# Fitting a helical minibinder to a Dps protein

How does a small protein grip a surface where oily side chains sit among acids and bases? Covering the oily groups frees water, but burying a charge without a partner costs energy. That is the problem at this largely helical site on DNA protection during starvation protein 1 (Dps), from Bacillota.

Target sequence: MEKLIEQLNAYMANLAVLHRKLQNYHWNVTGPQFFTLHAKLEEYYTHVNEGIDVVAEEILKLQGEPLGTMASYLKIATLKEAENKKISADAVVKSVIADFTTMKKQICDIKAAADAANVYEVSTMADDFIAEYSKAIWMLRQSQE

Starting binder: MAFEDMSFRQQKDEIIDAAWLAYVHAKKNGADPDILDRLAYVIHEIFDALRRIERERRRRAHR

A model of the two together, with the target as the first chain:
Amino acid sequence: MEKLIEQLNAYMANLAVLHRKLQNYHWNVTGPQFFTLHAKLEEYYTHVNEGIDVVAEEILKLQGEPLGTMASYLKIATLKEAENKKISADAVVKSVIADFTTMKKQICDIKAAADAANVYEVSTMADDFIAEYSKAIWMLRQSQE
Amino acid sequence: MAFEDMSFRQQKDEIIDAAWLAYVHAKKNGADPDILDRLAYVIHEIFDALRRIERERRRRAHR
Repeated sequence: MEKLIEQLNAYMANLAVLHRKLQNYHWNVTGPQFFTLHAKLEEYYTHVNEGIDVVAEEILKLQGEPLGTMASYLKIATLKEAENKKISADAVVKSVIADFTTMKKQICDIKAAADAANVYEVSTMADDFIAEYSKAIWMLRQSQE
Repeated sequence: MAFEDMSFRQQKDEIIDAAWLAYVHAKKNGADPDILDRLAYVIHEIFDALRRIERERRRRAHR
């Protein structure tokens, strides 16, 4: 149980960094796809932000303590922040696909740990995240083909 | 779930997803750049209107 709570906090830290990163891209994306990607990025950071609360509440239900400061998130997150500058639509798409792939792998590992511990609610939560990442990656790849 | 049974946020997400697919598929199929620019602008206007409606609903709900 302690190990699963540690994994959930690490995942939540990456969600927090990802939330800021997606919103940074939402402001800074340039080029022909600006209008469409601007809308998609807002959809994504909204969902990621809601996901943070979902994960924190699962940690609380497991009688763990969710991390709640940006400093603690940055200390343990593996995702890289976006730079404070304009970025092309193609670069945003590549970056977001890579990050969603990383997040999908991380939550798949959490699902495996939850299943092994018979923590069914966390496993169900993980399935929801996995489905959203899979859809988002597919959607974004449509712009690259 | 039928579109009319969705929450407002779910309806907004469905519209944005459809608009994204329409835009990227038109681009892949070689649509005129001027037509793609107009499509992107229309999508932006729809998204902006939906954001304004969502903000109004949140103000009424006092969340």

All structures and outcomes here are computed, not measured. Each mutant is compared with the parent, the best design so far, and substitutions are always in the binder.

## 1. p.Lys28Leu + p.Ile43Leu + p.Phe47Tyr

Problem: Binder Lys28 pairs with target Glu145, Ile43 touches target Thr36, and Phe47 meets target Ala39 and Glu42. What does replacing them do?

Solution: Predicted binding is essentially unchanged, and the parent stays. Tyr47 gains a hydrogen bond to target Glu42 while Leu28 loses the salt bridge, so the effects may cancel.

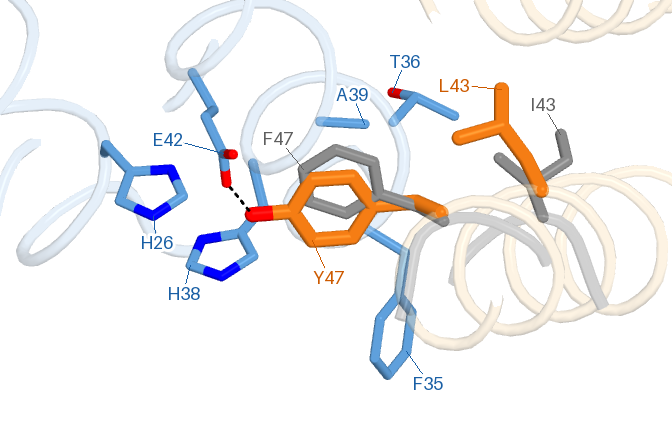
Substitutions p.Phe47Tyr + p.Ile43Leu near target Thr36 and Glu42, with old side chains gray, new ones orange and target residues blue. The close-ups each come from a single predicted structure, whose polar contacts are dashed; the text follows the consensus of the predictions, so the two can differ.

## 2. p.Ile16Val + p.Trp20Glu + p.Val24Ser

Problem: On the binder's first helix, Trp20 lies against target Thr36, Leu37, Lys40, Met139, Leu140 and Ser143, flanked by binder Ile16 and Val24. Can smaller or more polar residues serve?

Solution: The predicted loss is large, with no reliable placement of the binder. Glutamate probably suits this partly oily patch poorly.

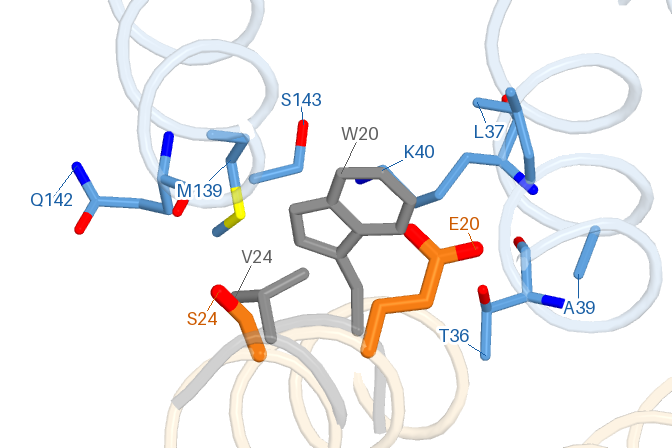
Substitutions p.Trp20Glu + p.Val24Ser, overlaid on the parent's pose, near target Leu37 and Met139.

## 3. p.Leu21Ala + p.Val24Gly + p.Tyr41Gly

Problem: Binder Leu21 touches target Trp138, Met139 and Gln142, Val24 meets target Gln142 and Ser143, and Tyr41 grazes target Phe35. What if all three shrink?

Solution: Predicted binding is much weaker, and no clear arrangement emerges. Lost packing and two helix-loosening glycines could both contribute.

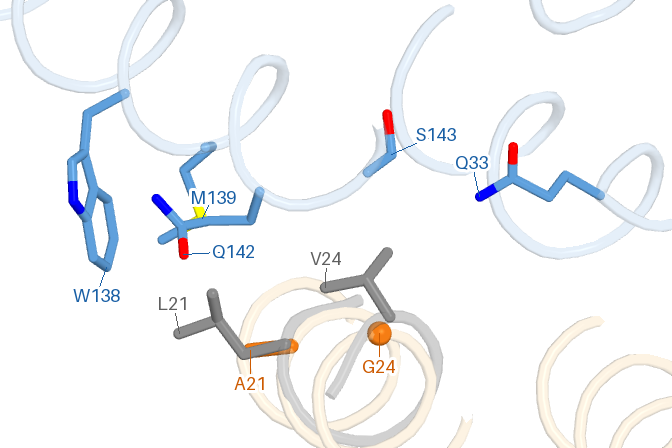
Substitutions p.Leu21Ala + p.Val24Gly, overlaid on the parent's pose, near target Trp138 and Gln142.

## 4. p.Ile16Leu + p.Ala40Asp + p.His44Gly

Problem: Binder Ile16 touches target Ala39 and Lys40, while the binder's second helix rests Ala40 and His44 on target Phe35. How do the replacements fare?

Solution: A large predicted gain makes this the parent. Asp40 hydrogen-bonds to the backbone of target Phe34, Phe35 and Thr36, and to the threonine's side chain. These residues begin a helix, where exposed backbone NH groups welcome a negative charge. This capping likely drives the gain, although Leu16 and Gly44 arrive with it.

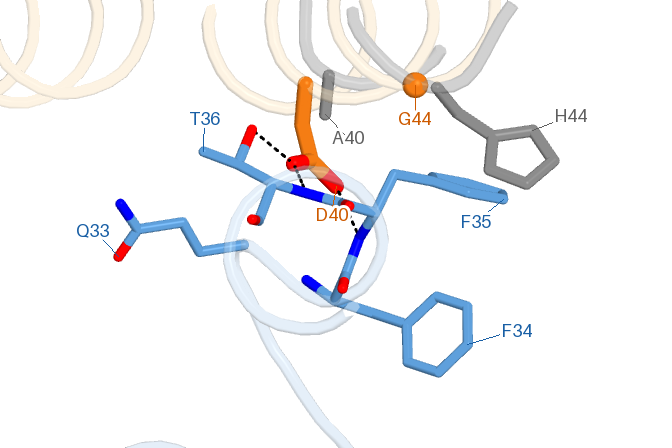
Substitutions p.Ala40Asp + p.His44Gly near target Phe34, Phe35 and Thr36.

## 5. p.Asp17Asn + p.Leu21Phe + p.Tyr23Met + p.Gly44Gln

Problem: Binder Asp17 forms salt bridges with target Lys40 and Lys135. Binder Leu21, Tyr23 and Gly44 sit by target Trp138, Gln33 and Phe35, respectively. What follows when all four change?

Solution: The mutant is predicted to bind more weakly. Asn17 trades both bridges for a hydrogen bond to target Lys40, and Phe21 finds no lasting contact. Either could be responsible.

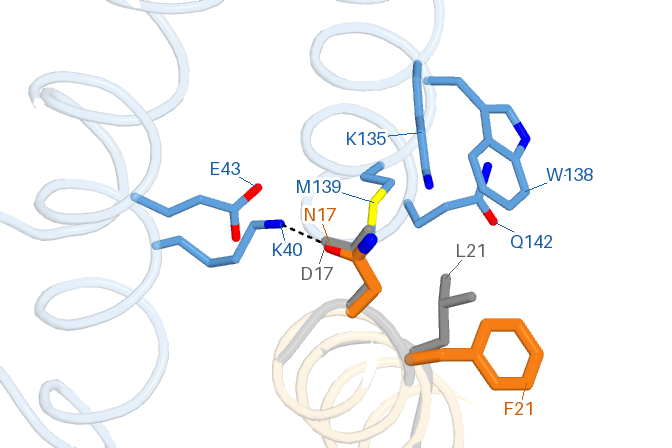
Substitutions p.Asp17Asn + p.Leu21Phe near target Lys40, Lys135 and Trp138.

## 6. p.Arg9Thr + p.Leu16Gln + p.Trp20Ser

Problem: Binder Arg9 pairs with target Glu50, while Leu16 and Trp20 both lean on target Lys40. Will neutral polar residues do?

Solution: A large predicted loss leaves the binder's position uncertain. As in mutant 2, removing the central ring is a likely cause.

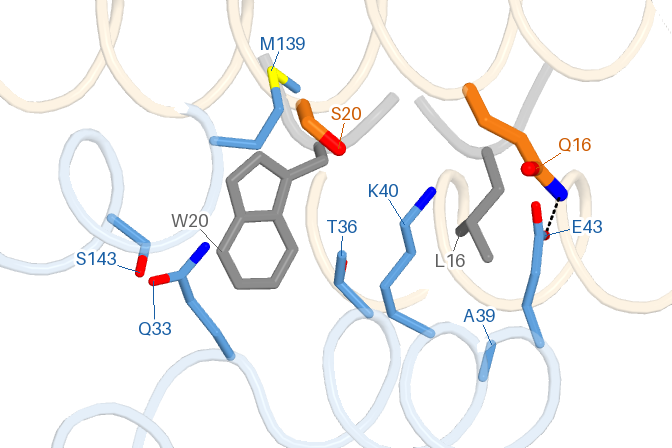
Substitutions p.Trp20Ser + p.Leu16Gln near target Lys40 and Met139.

## 7. p.Leu16Ile + p.Lys28Arg + p.Asp40Pro + p.Ile43Val

Problem: Binder Asp40 caps the target helix, while Leu16, Lys28 and Ile43 meet target Ala39, Glu145 and Thr36, respectively. What do a proline and three conservative swaps bring?

Solution: They bring a large predicted loss. Pro40 only brushes the helix tip and Arg28 drops the salt bridge, so missing polar bonds probably explain it.

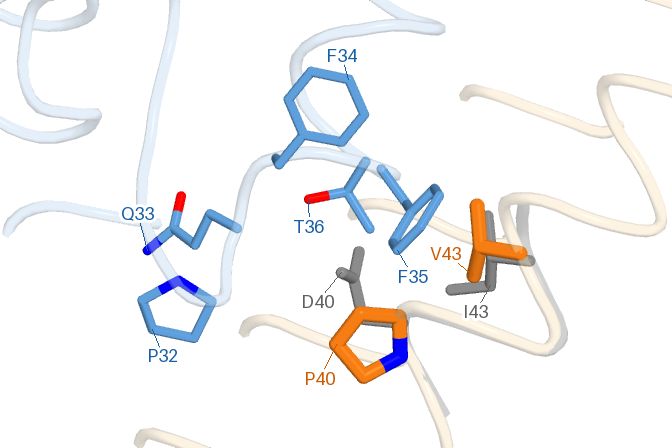
Substitutions p.Asp40Pro + p.Ile43Val near target Phe35 and Thr36.

## 8. p.Glu14Gln + p.Tyr23Phe + p.Ile43Asn

Problem: Binder Glu14 pairs with target Lys135, Tyr23 touches target Gln33, and Ile43 meets target Thr36. Does shifting their polarity matter?

Solution: Predicted binding is weaker. Asn43 hydrogen-bonds to target Thr36, apparently too little to repay the lost packing and salt bridge.

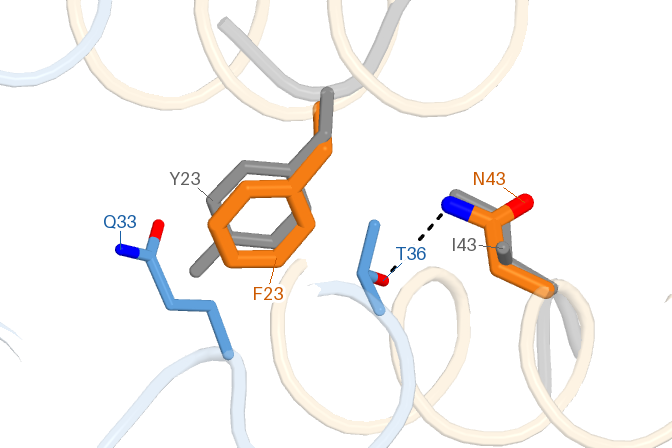
Substitutions p.Tyr23Phe + p.Ile43Asn near target Gln33 and Thr36.

## 9. p.Asp17Val + p.Lys28Val + p.Phe47Tyr

Problem: Binder Asp17 and Lys28 both form salt bridges, and Phe47 touches target Ala39. How do two valines and a tyrosine compare?

Solution: This mutant is predicted to bind far more weakly, with no dependable pose. The likely reason is that valine cannot pair with the target's charges.

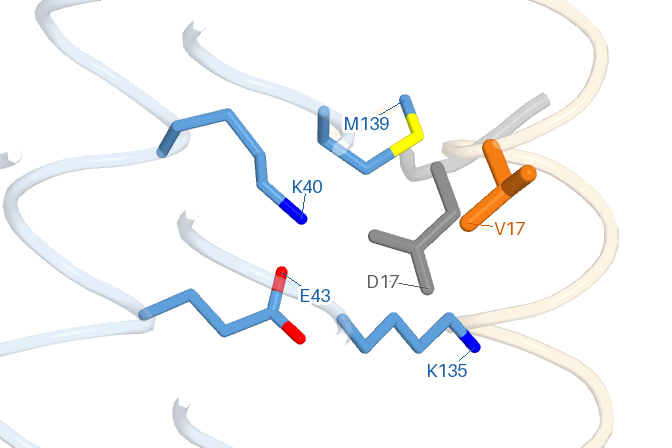
Substitution p.Asp17Val near target Lys40 and Lys135.

## 10. p.Glu14Ala + p.Leu21Lys + p.Tyr23Asn + p.Lys28Val

Problem: In order, these binder positions contact target Lys135, Trp138, Gln33 and Glu145. What does rearranging their charges do?

Solution: The result is a large predicted loss. Lys21 keeps the packing and Asn23 bonds to target Thr36, but Ala14 and Val28 lose contact, which points toward the two missing salt bridges.

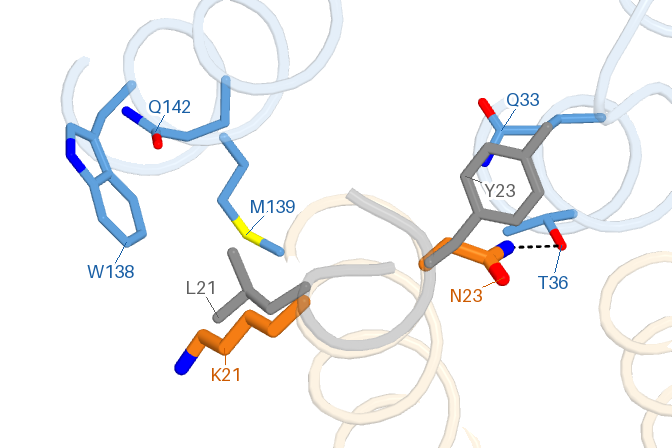
Substitutions p.Leu21Lys + p.Tyr23Asn near target Thr36 and Trp138.

## 11. p.Asp17Trp + p.Tyr41Leu + p.Ile43Asn + p.Phe47Tyr

Problem: Binder Asp17 bridges two target lysines, while Tyr41, Ile43 and Phe47 touch target Phe35, Thr36 and Ala39. Can bulk stand in for charge?

Solution: Predicted binding falls sharply. Trp17 lies against target Lys135 and Met139, probably a poor exchange for salt bridges, and Asn43 hardly reaches target Thr36.

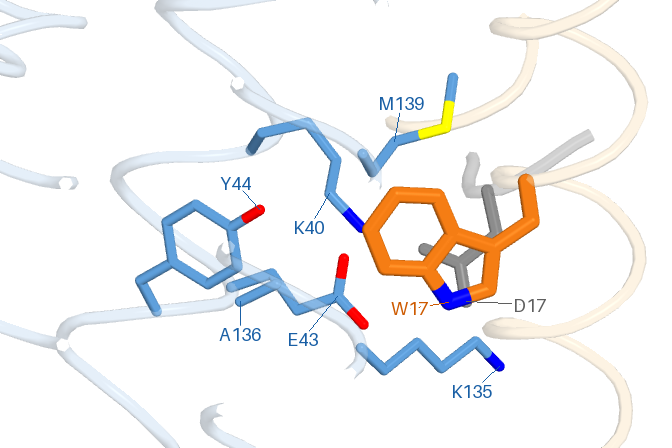
Substitution p.Asp17Trp near target Lys135 and Met139.

## 12. p.Trp20Phe + p.Val24Ala + p.Tyr41Arg + p.Phe47Tyr

Problem: Binder Trp20 covers the central patch, while Val24, Tyr41 and Phe47 meet target Gln142, Phe35 and Ala39. How does a set with a smaller central ring fare?

Solution: It is predicted to bind more tightly and becomes the parent. Phe20 retains most central contacts, Tyr47 hydrogen-bonds to target Glu42, and binder Lys12 pairs with that same acid. No substitution can claim sole credit, and Tyr47 made this bond in mutant 1 without a net gain.

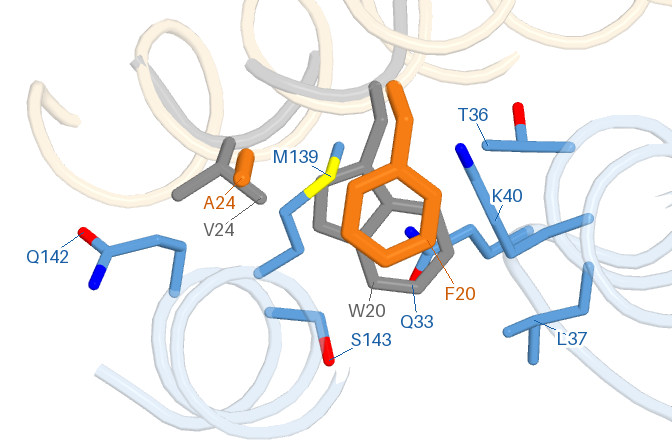
Substitutions p.Trp20Phe + p.Val24Ala near target Met139 and Gln142.

## 13. p.Glu14Asp + p.Ala24Gly + p.Asp40Glu

Problem: Binder Glu14 grazes target Lys135, Ala24 touches target Gln142, and Asp40 caps the target helix. What difference does one carbon at each make?

Solution: The predicted loss is large, with no convincing bound structure. Glutamate may be too long for the cap, and glycine may loosen the binder's helix.

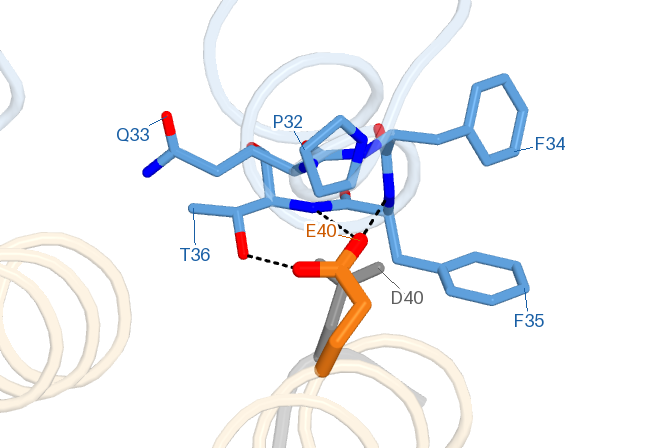
Substitution p.Asp40Glu near target Phe34, Phe35 and Thr36.

## 14. p.Gln10Glu + p.Asp13Glu + p.His25Asn

Problem: Binder Asp13 hydrogen-bonds to target His47 beside the like-charged target Glu43. Binder Gln10 and His25 make no stable contact. What happens when all three change?

Solution: Predicted binding is stronger, and this mutant becomes the parent. Glu13 keeps the bond and adds packing against target His47. Its reach may help, though the nearby like charge remains and indirect effects from the other two are possible.

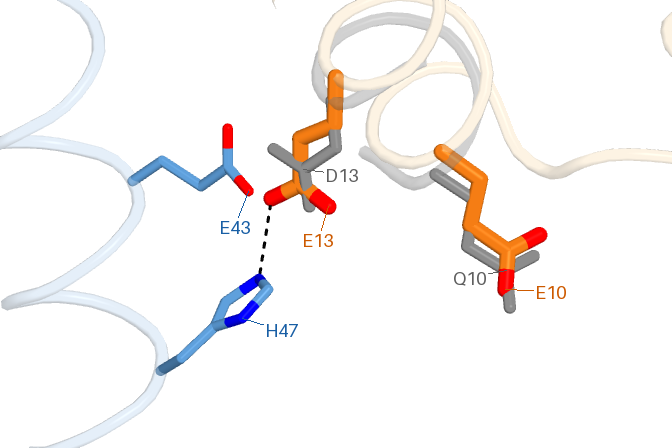
Substitutions p.Asp13Glu + p.Gln10Glu with target Glu43 and His47.

## 15. p.Ala24Leu + p.Arg41Leu + p.Tyr47Gln

Problem: Binder Ala24 and Arg41 touch target Gln142 and Phe35, while Tyr47 spans target His38, Ala39 and Glu42. Do two leucines and a glutamine fit?

Solution: Much weaker binding is predicted. Both leucines make contact, but Gln47 retains only target Ala39, suggesting that the ring matters.

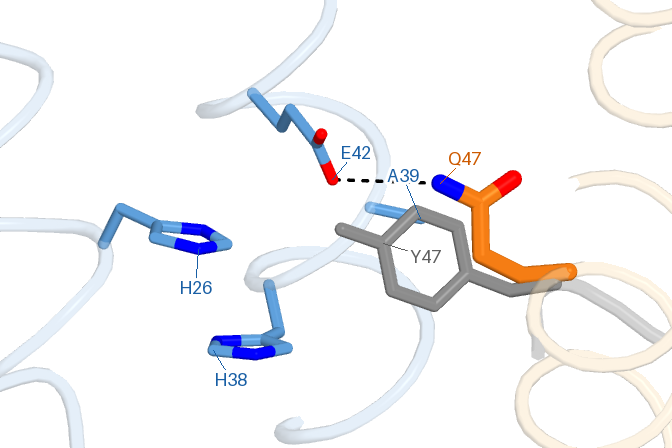
Substitution p.Tyr47Gln near target His38, Ala39 and Glu42.

## 16. p.Asp40Ser + p.Gly44Asn + p.Arg51Lys

Problem: Binder Asp40 forms the cap, Gly44 skims target Phe35, and Arg51 pairs with target Glu42. Can other polar residues fill these roles?

Solution: A large predicted loss follows. Lys51 preserves the salt bridge, but Ser40 bonds only to the backbone of target Pro32, making the missing cap the likeliest cause.

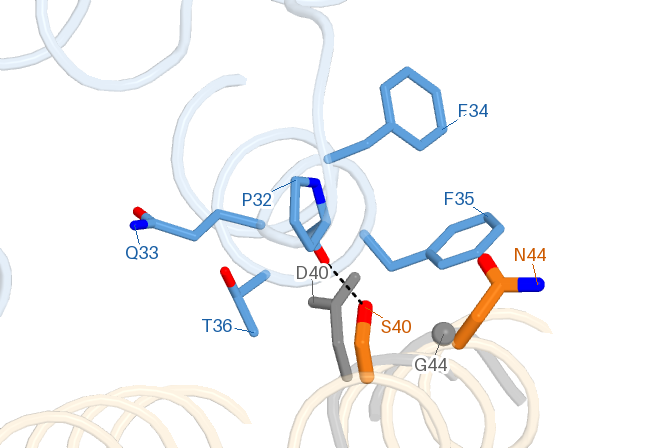
Substitutions p.Asp40Ser + p.Gly44Asn near target Pro32 and Phe35.

## 17. p.Glu13Asp + p.Ala24Phe + p.Lys28Gln + p.Ile43Glu

Problem: In order, these binder positions meet target His47, Gln142, Glu145 and Thr36. How does the interface respond?

Solution: Predicted binding is far weaker. Asp13 gives up packing on target His47, Gln28 loses a salt bridge, and binder Asp40 loses its bond to target Phe34. Binder Glu43 bonds to target Thr36, perhaps disturbing the cap.

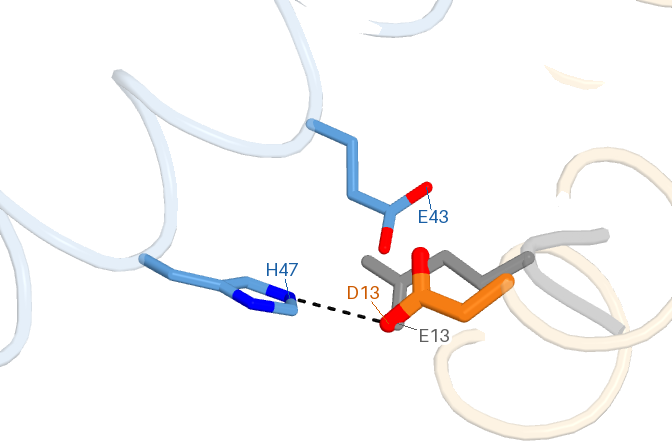
Substitution p.Glu13Asp near target Glu43 and His47.

## 18. p.Phe20Pro + p.Tyr23Phe + p.Gly44Ala

Problem: Binder Phe20 occupies the central patch, with Tyr23 by target Gln33 and Gly44 by target Phe35. What comes of a proline and two small changes?

Solution: The predicted loss is large, and the binder cannot be placed reliably. Proline removes the ring and probably distorts the first helix.

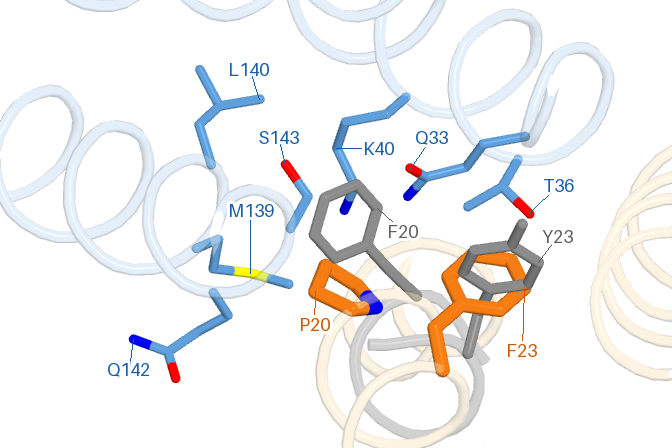
Substitutions p.Phe20Pro + p.Tyr23Phe, overlaid on the parent's pose, near target Gln33 and Met139.

## 19. p.Arg9Met + p.Phe20Trp + p.Asp40Pro

Problem: Binder Arg9 pairs with target Glu50, Phe20 fills the center, and Asp40 caps the target helix. How does tryptophan do alongside methionine and proline?

Solution: The mutant is predicted to bind much more weakly. Trp20 regains its bond to the backbone of target Met139, but losing the cap and the salt bridge likely outweighs that.

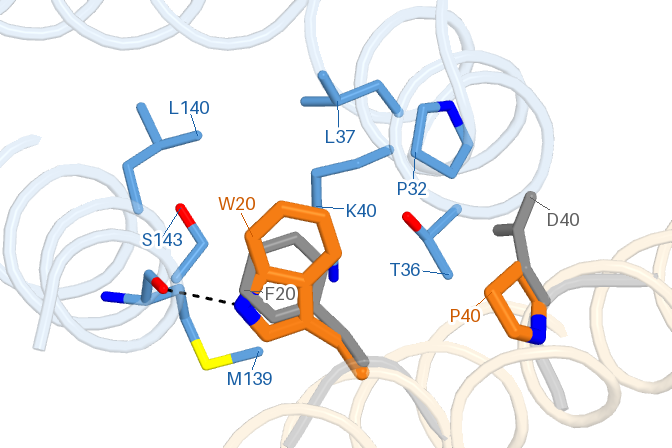
Substitutions p.Phe20Trp + p.Asp40Pro near target Thr36 and Met139.

## What this target wants

The best design is mutant 14, which also carries the substitutions of mutants 4 and 12. It has a confidently modelled interface and is predicted to bind far more tightly than the start.

Final binder: MAFEDMSFREQKEEILDAAFLAYANAKKNGADPDILDRLDRVIGEIYDALRRIERERRRRAHR

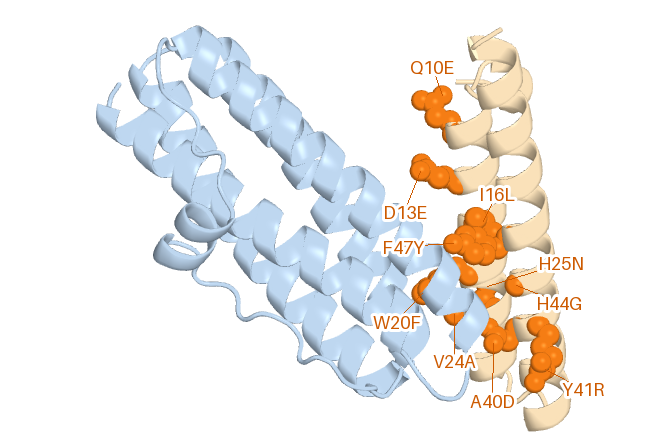
The final complex, with the target pale blue, the binder pale orange and side chains that differ from the start as orange spheres.

Because substitutions came in groups, single-position lessons are inferences. The predictions favor three binder anchors: Asp40 capping the target helix, an aromatic ring at position 20 against target Met139 and Leu140, and Asp17 between target Lys40 and Lys135.

Around these, they favor binder Glu13 against target His47, leucine at 21, a small nonpolar residue at 24, an aliphatic one at 43 and a ring at 47. Positive charges at binder positions 9, 28 and 51 meet target Glu50, Glu145 and Glu42.

They disfavor polar residues or proline at 20, uncharged residues at 17, and glycine or bulky residues at 24. Once Asp40 is in place, every mutant that replaces it, even with glutamate, shows a large predicted loss.